The starting design is a 67-residue minibinder directed at a bacterial CYTH domain-containing protein.

Target sequence: MSHSPEVEAKVLETTEAEMLPRLTELGFKPYFEGILKAQWLINPANGEKLRVRQEGGILMIEYKEPVGGGTEHIKSNKETGFEARDFEAAIATLSKIGLEKVGLPSIKRRVSYVLNYSDPDNKVRLDFDTYSNLMGKPIPEFLEIEATNSEKVYTTAEALGLERSDCKKYGPEDLFKHYYPDEEVV

Starting binder sequence: MAKYFQDPELAQLYVAFKDARFEGEDTGPLFEQIMERLREAGFSEDDQREFAAFLANLPPFRELGEQ

The two are predicted to dock like this:
Amino acid sequence: MSHSPEVEAKVLETTEAEMLPRLTELGFKPYFEGILKAQWLINPANGEKLRVRQEGGILMIEYKEPVGGGTEHIKSNKETGFEARDFEAAIATLSKIGLEKVGLPSIKRRVSYVLNYSDPDNKVRLDFDTYSNLMGKPIPEFLEIEATNSEKVYTTAEALGLERSDCKKYGPEDLFKHYYPDEEVV
Amino acid sequence: MAKYFQDPELAQLYVAFKDARFEGEDTGPLFEQIMERLREAGFSEDDQREFAAFLANLPPFRELGEQ
């Protein structure tokens, strides 16, 4: 599985059904539909993290390398990893060598569309995600726009009839706090 | 494919069809509703066949543990 640097933003409470007219007019094609399950683990001695992520039938153990080249508008990470066979066994094995689970596993349904996906300078991916479980709570369907740079993310949002101000650079904790401001992050 | 999804009812039926796939439900009734909507909206026989083929060729839904 190829891992390119990506820039992304979330547009909350934006659904596949709402966007189908515009996204198909723009030429987006169906790409993926499935369940994603993820568990973060942390090395308590040094704070390093890795993720066990299952995407349908493919399970990856991923290490996220922090990078200094990001900007306030660009999330820049280099991910390395390898495939594994069993979600619970991977977690149990990593736990035996001292890594600790960070919160509960997340579970979401994703429906994806792509444009220009064979063109590394112009590719865009639209992900419509619905969490059944994020830190113990459901999150209503939202759109995630993934592209090669921030301007492409914003122009894609505008082409879909959204505004730049609708784009949020939310991580999972930000998303949880948006819907559950009185709850503690688990 | 854009011409089909400019019909809001067809877009909603399409998403419902995919939701039924996700839930493991019989998609046959929704398929028939989609075909009926295509006819009501004035799509040609060729268009109806094209959309049916599109539905048949959707990426498979990927449940946990399935390829």

The binder's first two helices rest against a target helix, with Phe5, Ala11 and Tyr14 gathered around target Leu20. Helix 2 also forms salt bridges to target Glu16, Glu33 and Arg109, while the C-terminal loop follows a target strand and reaches target Gly56 and Gly57. All structures and binding effects described here are computed predictions, not experimental findings. Each round mutates the template, meaning the best binder so far.

## Round 1

Glycine in place of Pro59 and alanine in place of Leu64 remove side chains that touch target Pro30 and Tyr31, and target Ile35, Lys37 and Gln54, respectively. Given these mutations, the model expects diminished binding. Gly59 has no stable partner, Ala64 only grazes target Glu55 and Ile58, and the binder shifts, probably because its loop has lost nonpolar support.

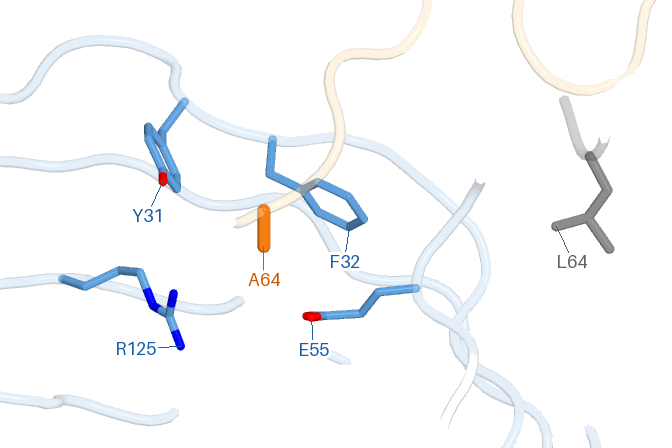
Alanine replaces Leu64 near target Tyr31, Phe32 and Glu55, with the old side chain overlaid in gray, the new one orange and target residues blue. Here and below, any dashes link polar atoms that lie close in one sampled model; the text counts only contacts that most of the models share.

## Round 2

Glutamine replaces Asp19, which pairs with target Arg109; leucine replaces Glu63, which skims target Gly56 and Gly57; and histidine replaces Leu64, which lies against target Ile35. The variant is predicted to rank far below the template. It cannot be placed reliably, so the cause is uncertain, though polar histidine may substitute poorly for leucine's packing.

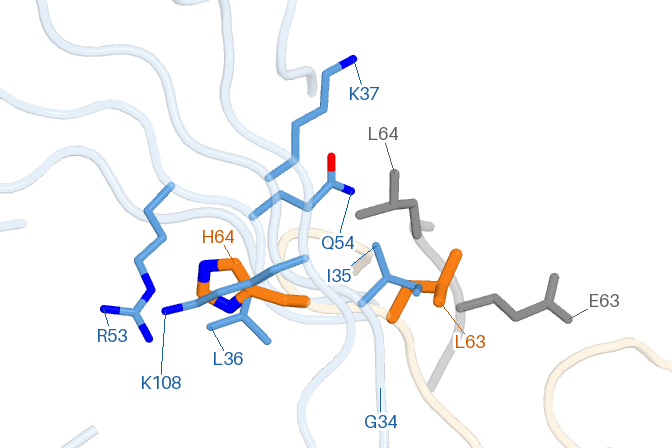
His64 and Leu63 are overlaid on the template pose near target Ile35, Lys37 and Gln54.

## Round 3

Glutamate in place of Phe5 removes a ring from target Leu20 and Thr24. Arginine also replaces Asp19, the partner of target Arg109, and threonine replaces the peripheral Glu63. Predicted binding is much weaker. No dependable pose emerges; a charge placed against target Leu20 is one plausible cause.

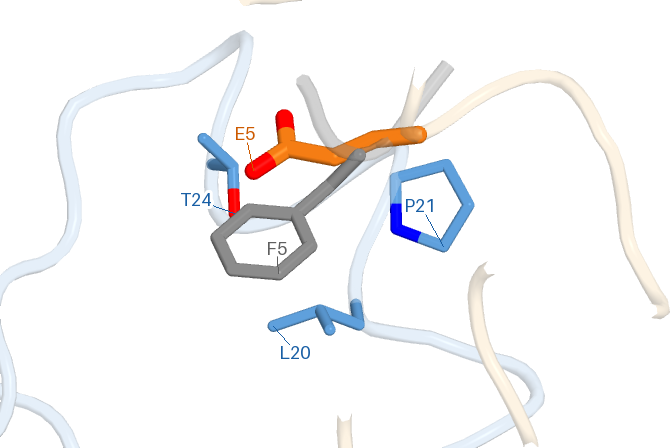
Glutamate replaces Phe5 beside target Leu20, Pro21 and Thr24.

## Round 4

Tryptophan replaces Ala11, histidine replaces Arg21 and tyrosine replaces Gln67, at sites touching target Leu20, Glu33 and Gly57, respectively. In this variant, modelled recognition of the target is far poorer. Its position is unresolved, but tryptophan may be too bulky for the space alanine occupies.

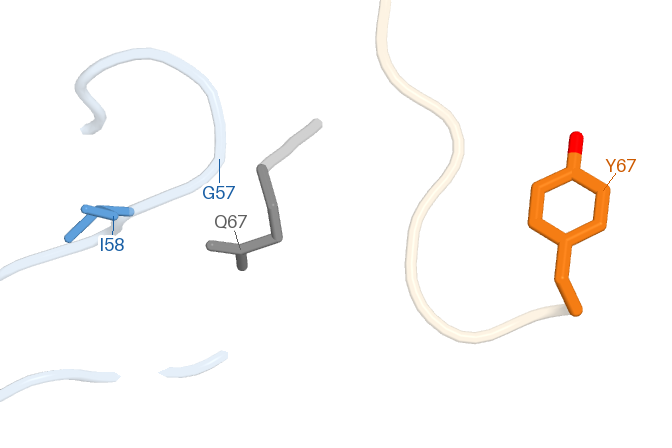
Tyrosine in place of Gln67 is overlaid on the template pose near target Gly57 and Ile58.

## Round 5

Alanine in place of Val15 trims a side chain resting on target Glu16 and Ala17. Methionine replaces Gln67, which hydrogen-bonds to the backbone of target Gly57. Incorporating both is predicted to reduce affinity sharply. The model finds no convincing arrangement, perhaps through lost helix packing, the missing hydrogen bond, or both.

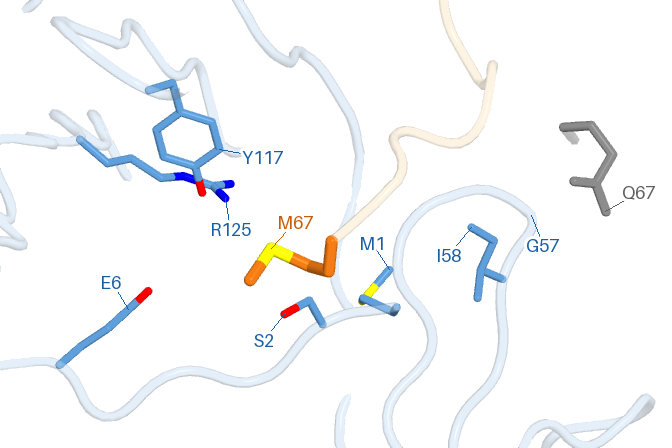
Methionine in place of Gln67 is overlaid on the template pose near target Gly57 and Ile58.

## Round 6

Methionine replaces Phe5 on target Leu20 and Thr24. Arginine replaces Lys18, which bonds to target Glu16 and Tyr113, and serine replaces Arg21, which pairs with target Glu33. The variant is predicted to show weaker binding than the template.

Met5 keeps the ring's partners, and Arg18 bridges target Glu16 and Glu33 but approaches the positive target Arg109. Ser21 makes no lasting contact, and the binder shifts, lifting its Phe54 and Leu58 off target Pro30. These losses may outweigh the new bridge.

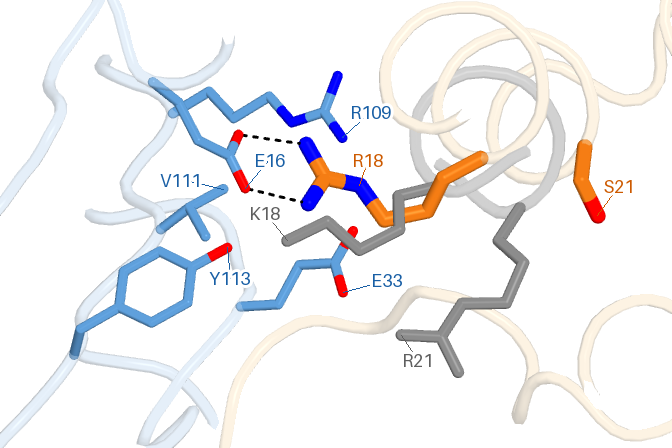
Arg18 and Ser21 appear with target Glu16, Glu33 and Arg109.

## Round 7

Methionine replaces Arg62, which touches target Phe32 and shares backbone hydrogen bonds with target Glu33 and Ile35. Phenylalanine replaces Glu66, whose backbone bonds to target Gly57. The model expects diminished binding. Met62 touches target Gly56 and retains only the bond to target Ile35, while Phe66 disengages and binder Gln67 loses its hydrogen bond. The side chains may therefore help align the loop's backbone.

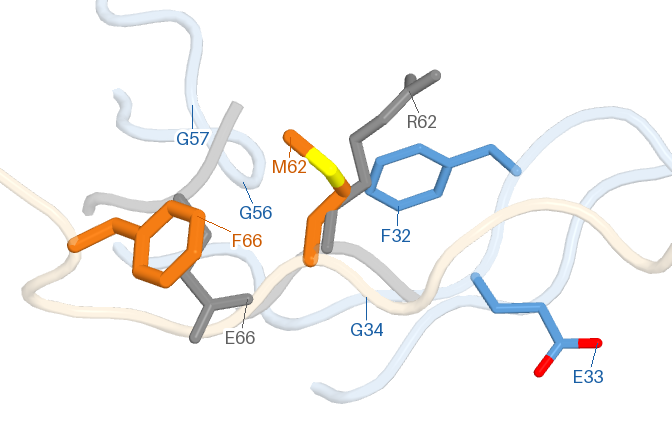
Met62 and Phe66 appear with target Phe32, Glu33, Gly56 and Gly57.

## Round 8

Valine replaces Ala2, which touches target Thr24 and Glu25; isoleucine replaces Lys18, the partner of target Glu16 and Tyr113; and leucine replaces Gly65, backbone-bonded to target Gly56. This binder is expected to rank far below the template. Its contacts cannot be assigned, but isoleucine lacks lysine's charge, and the loop may need glycine's flexibility.

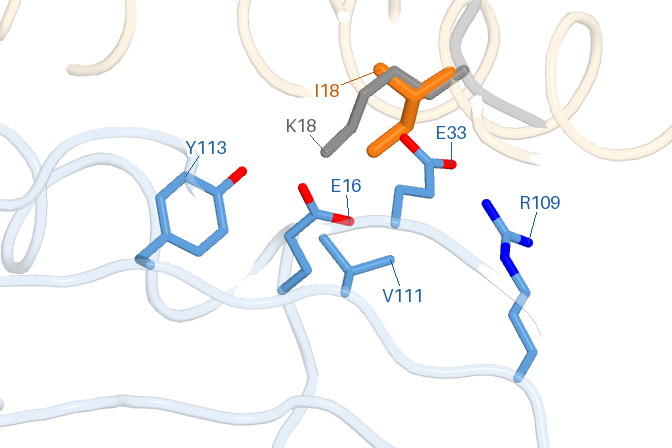
Isoleucine in place of Lys18 is overlaid on the template pose near target Glu16, Glu33 and Tyr113.

## Round 9

Arginine in place of Asp19 reverses the charge paired with target Arg109, and asparagine replaces Glu63 at the fringe of target Gly56 and Gly57. Predicted binding is stronger, and this variant becomes the template.

The contacts do not explain the gain: Arg19 sits near the like charge of target Arg109, and Asn63 only brushes the target. The result does suggest that Arg19 alone is not behind the drop in round 3.

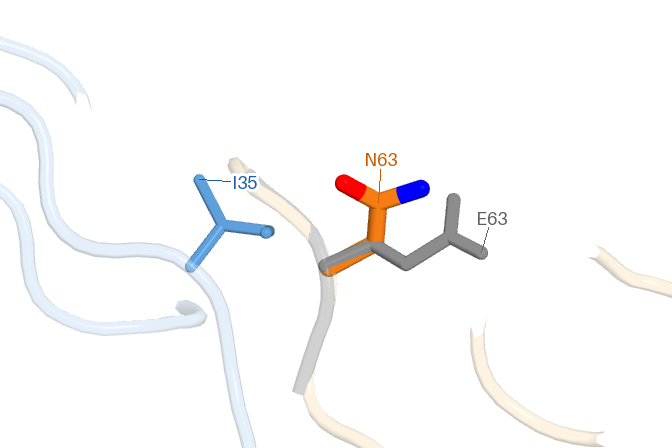
Asparagine replaces Glu63 near target Ile35.

## Round 10

Tryptophan in place of Phe61 enlarges a ring lying across target Glu33, Gly34 and Ile35. Glutamine replaces Glu66, backbone-bonded to target Gly57. Modelled recognition is poorer. Trp61 touches only target Glu33 and Gln66 loses the bond, suggesting a less closely seated loop.

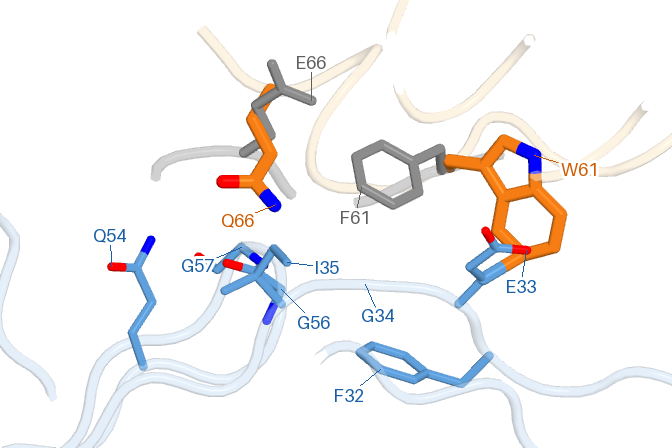
Trp61 and Gln66 appear with target Glu33, Gly34, Ile35 and Gly57.

## Round 11

Aspartate replaces both Met1, which grazes target Thr24, and Gln6, which bonds to the backbone of target Pro21. Tyrosine replaces Phe5 on target Leu20 and Thr24. Incorporating all three is expected to reduce affinity greatly. No reliable placement results; repulsion from target Glu25 or a poorly accommodated tyrosine hydroxyl could contribute.

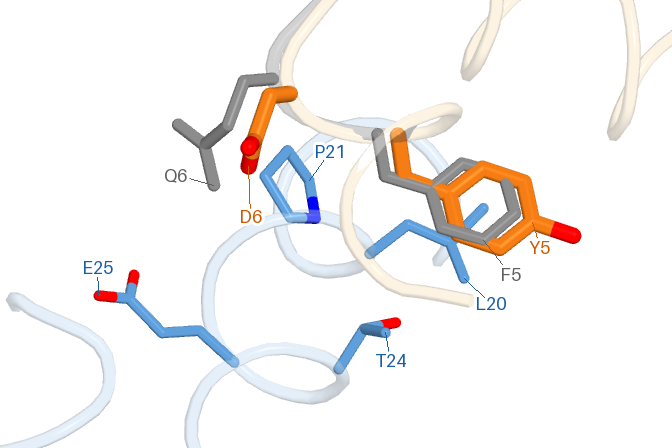
Tyr5 and Asp6 appear with target Leu20, Pro21, Thr24 and Glu25.

## Round 12

Leucine replaces Lys18, the partner of target Glu16 and Tyr113. Glutamine replaces Arg62 and arginine replaces Leu64, both in contact with target Ile35. The variant is expected to show far weaker binding than the template. Its pose is uncertain, but as in earlier rounds, losing charge at position 18 or leucine at position 64 may be costly.

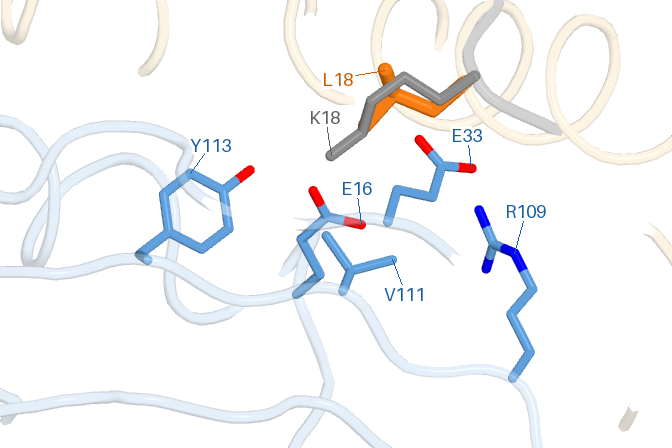
Leucine in place of Lys18 is overlaid on the template pose near target Glu16, Glu33 and Tyr113.

## Round 13

Serine replaces Pro59, which rests on target Pro30 and Tyr31, and tryptophan replaces Phe61, which spans target Glu33 to Ile35. Given this pair, the model expects diminished binding. Ser59 disengages and the binder shifts, setting Trp61 against target Pro30, Phe32, Glu33 and Val111. That packing apparently fails to offset the lost proline contacts and a broken salt bridge from Arg21 to target Glu33.

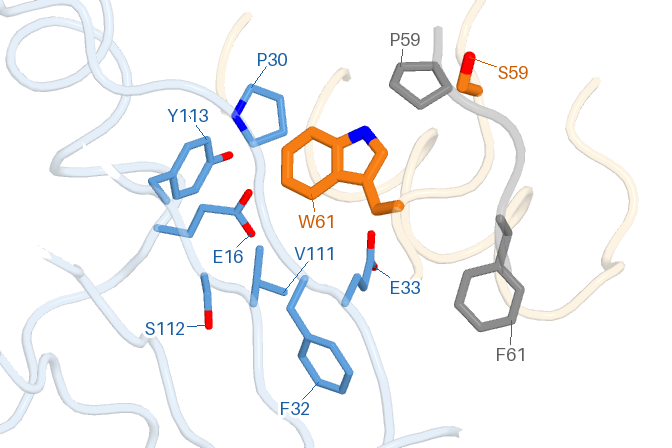
Trp61 and Ser59 appear near target Pro30, Phe32, Glu33 and Val111, with the template overlaid.

## Round 14

Arginine replaces both Gln6, bonded to the backbone of target Pro21, and Lys18, bonded to target Glu16 and Tyr113. Aspartate replaces Glu23, which has no consistent partner. The variant is predicted to rank above the template and takes its place.

Arg6 pairs with target Glu25, and Asp23 with target Arg109. Arg18 keeps lysine's partners and adds target Glu33, which binder Arg21 releases as the pose shifts. Better charge matching probably explains the gain, although no single mutation can be credited.

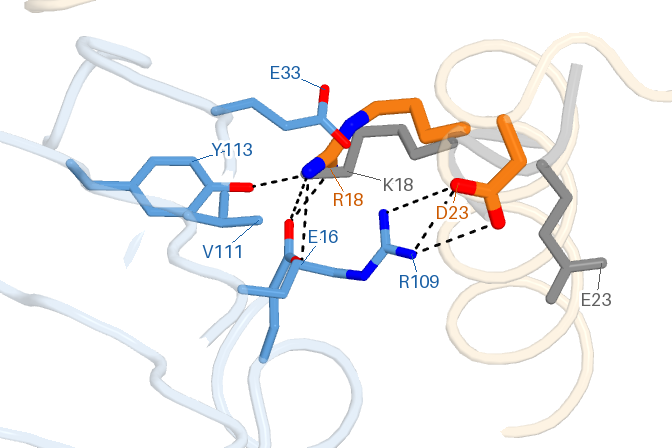
Arg18 and Asp23 appear with target Glu16, Glu33, Arg109 and Tyr113.

## Round 15

Histidine replaces Arg18, which links target Glu16, Glu33 and Tyr113. Tryptophan replaces Phe22, which covers target Glu33 to Ile35 and Arg109. Computed recognition is far poorer. The binder adopts a different pose, with His18 on target Pro140 and Trp22 on target Pro138. Shorter, mostly neutral histidine probably cannot sustain the salt bridges, and tryptophan may crowd the original site.

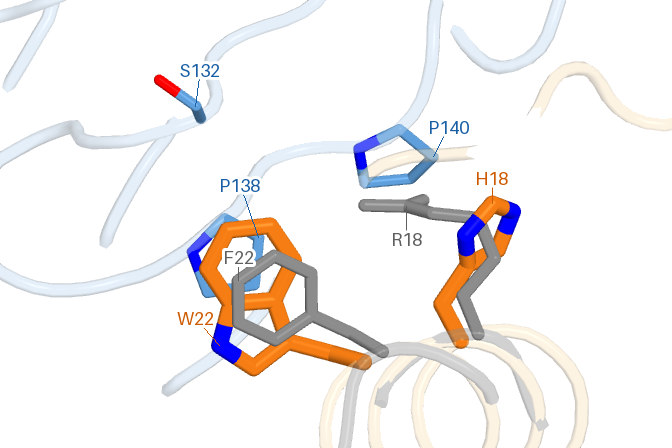
His18 and Trp22 appear near target Pro138 and Pro140, with the template overlaid.

## Round 16

Lysine replaces Arg6, the partner of target Glu25, and valine replaces Tyr14 on target Leu20. Incorporating both is predicted to reduce affinity greatly. Lys6 holds no stable contact, while Val14 still touches target Leu20. The lost salt bridge, valine's smaller surface, or both may be responsible.

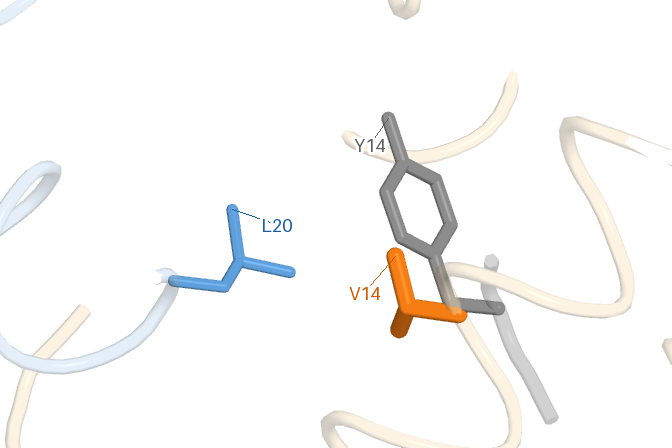
Valine replaces Tyr14 beside target Leu20.

## What the predictions favor

The round 14 design is the best overall, with a confidently modelled interface and predicted binding far better than the start. It carries Arg19 and Asn63 from round 9, together with Arg6, Arg18 and Asp23.

Final binder sequence: MAKYFRDPELAQLYVAFRRARFDGEDTGPLFEQIMERLREAGFSEDDQREFAAFLANLPPFRNLGEQ

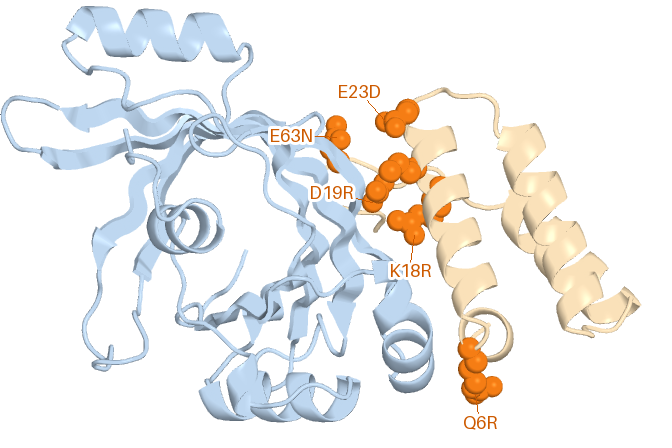
The final complex shows the target in pale blue and the binder in pale orange, with mutated side chains as orange spheres.

The predictions favor nonpolar packing flanked by matched charges. Binder Phe5 and Tyr14 cover target Leu20, with the smaller Ala2, Ala11 and Val15 along the same target helix, while Phe22 and Phe61 lie on the target's strands. Arginine suits position 6, facing target Glu25, and position 18, between target Glu16 and Glu33; aspartate at position 23 complements target Arg109.

The predictions disfavor uncharged residues at position 18, acidic residues at 5 or 6, and tryptophan at 11, 22 or 61. They also favor retaining the loop's Pro59, Arg62 and Leu64 through Gln67, although these are not among the final design's main contacts. Because every round combines mutations, each of these preferences remains an inference.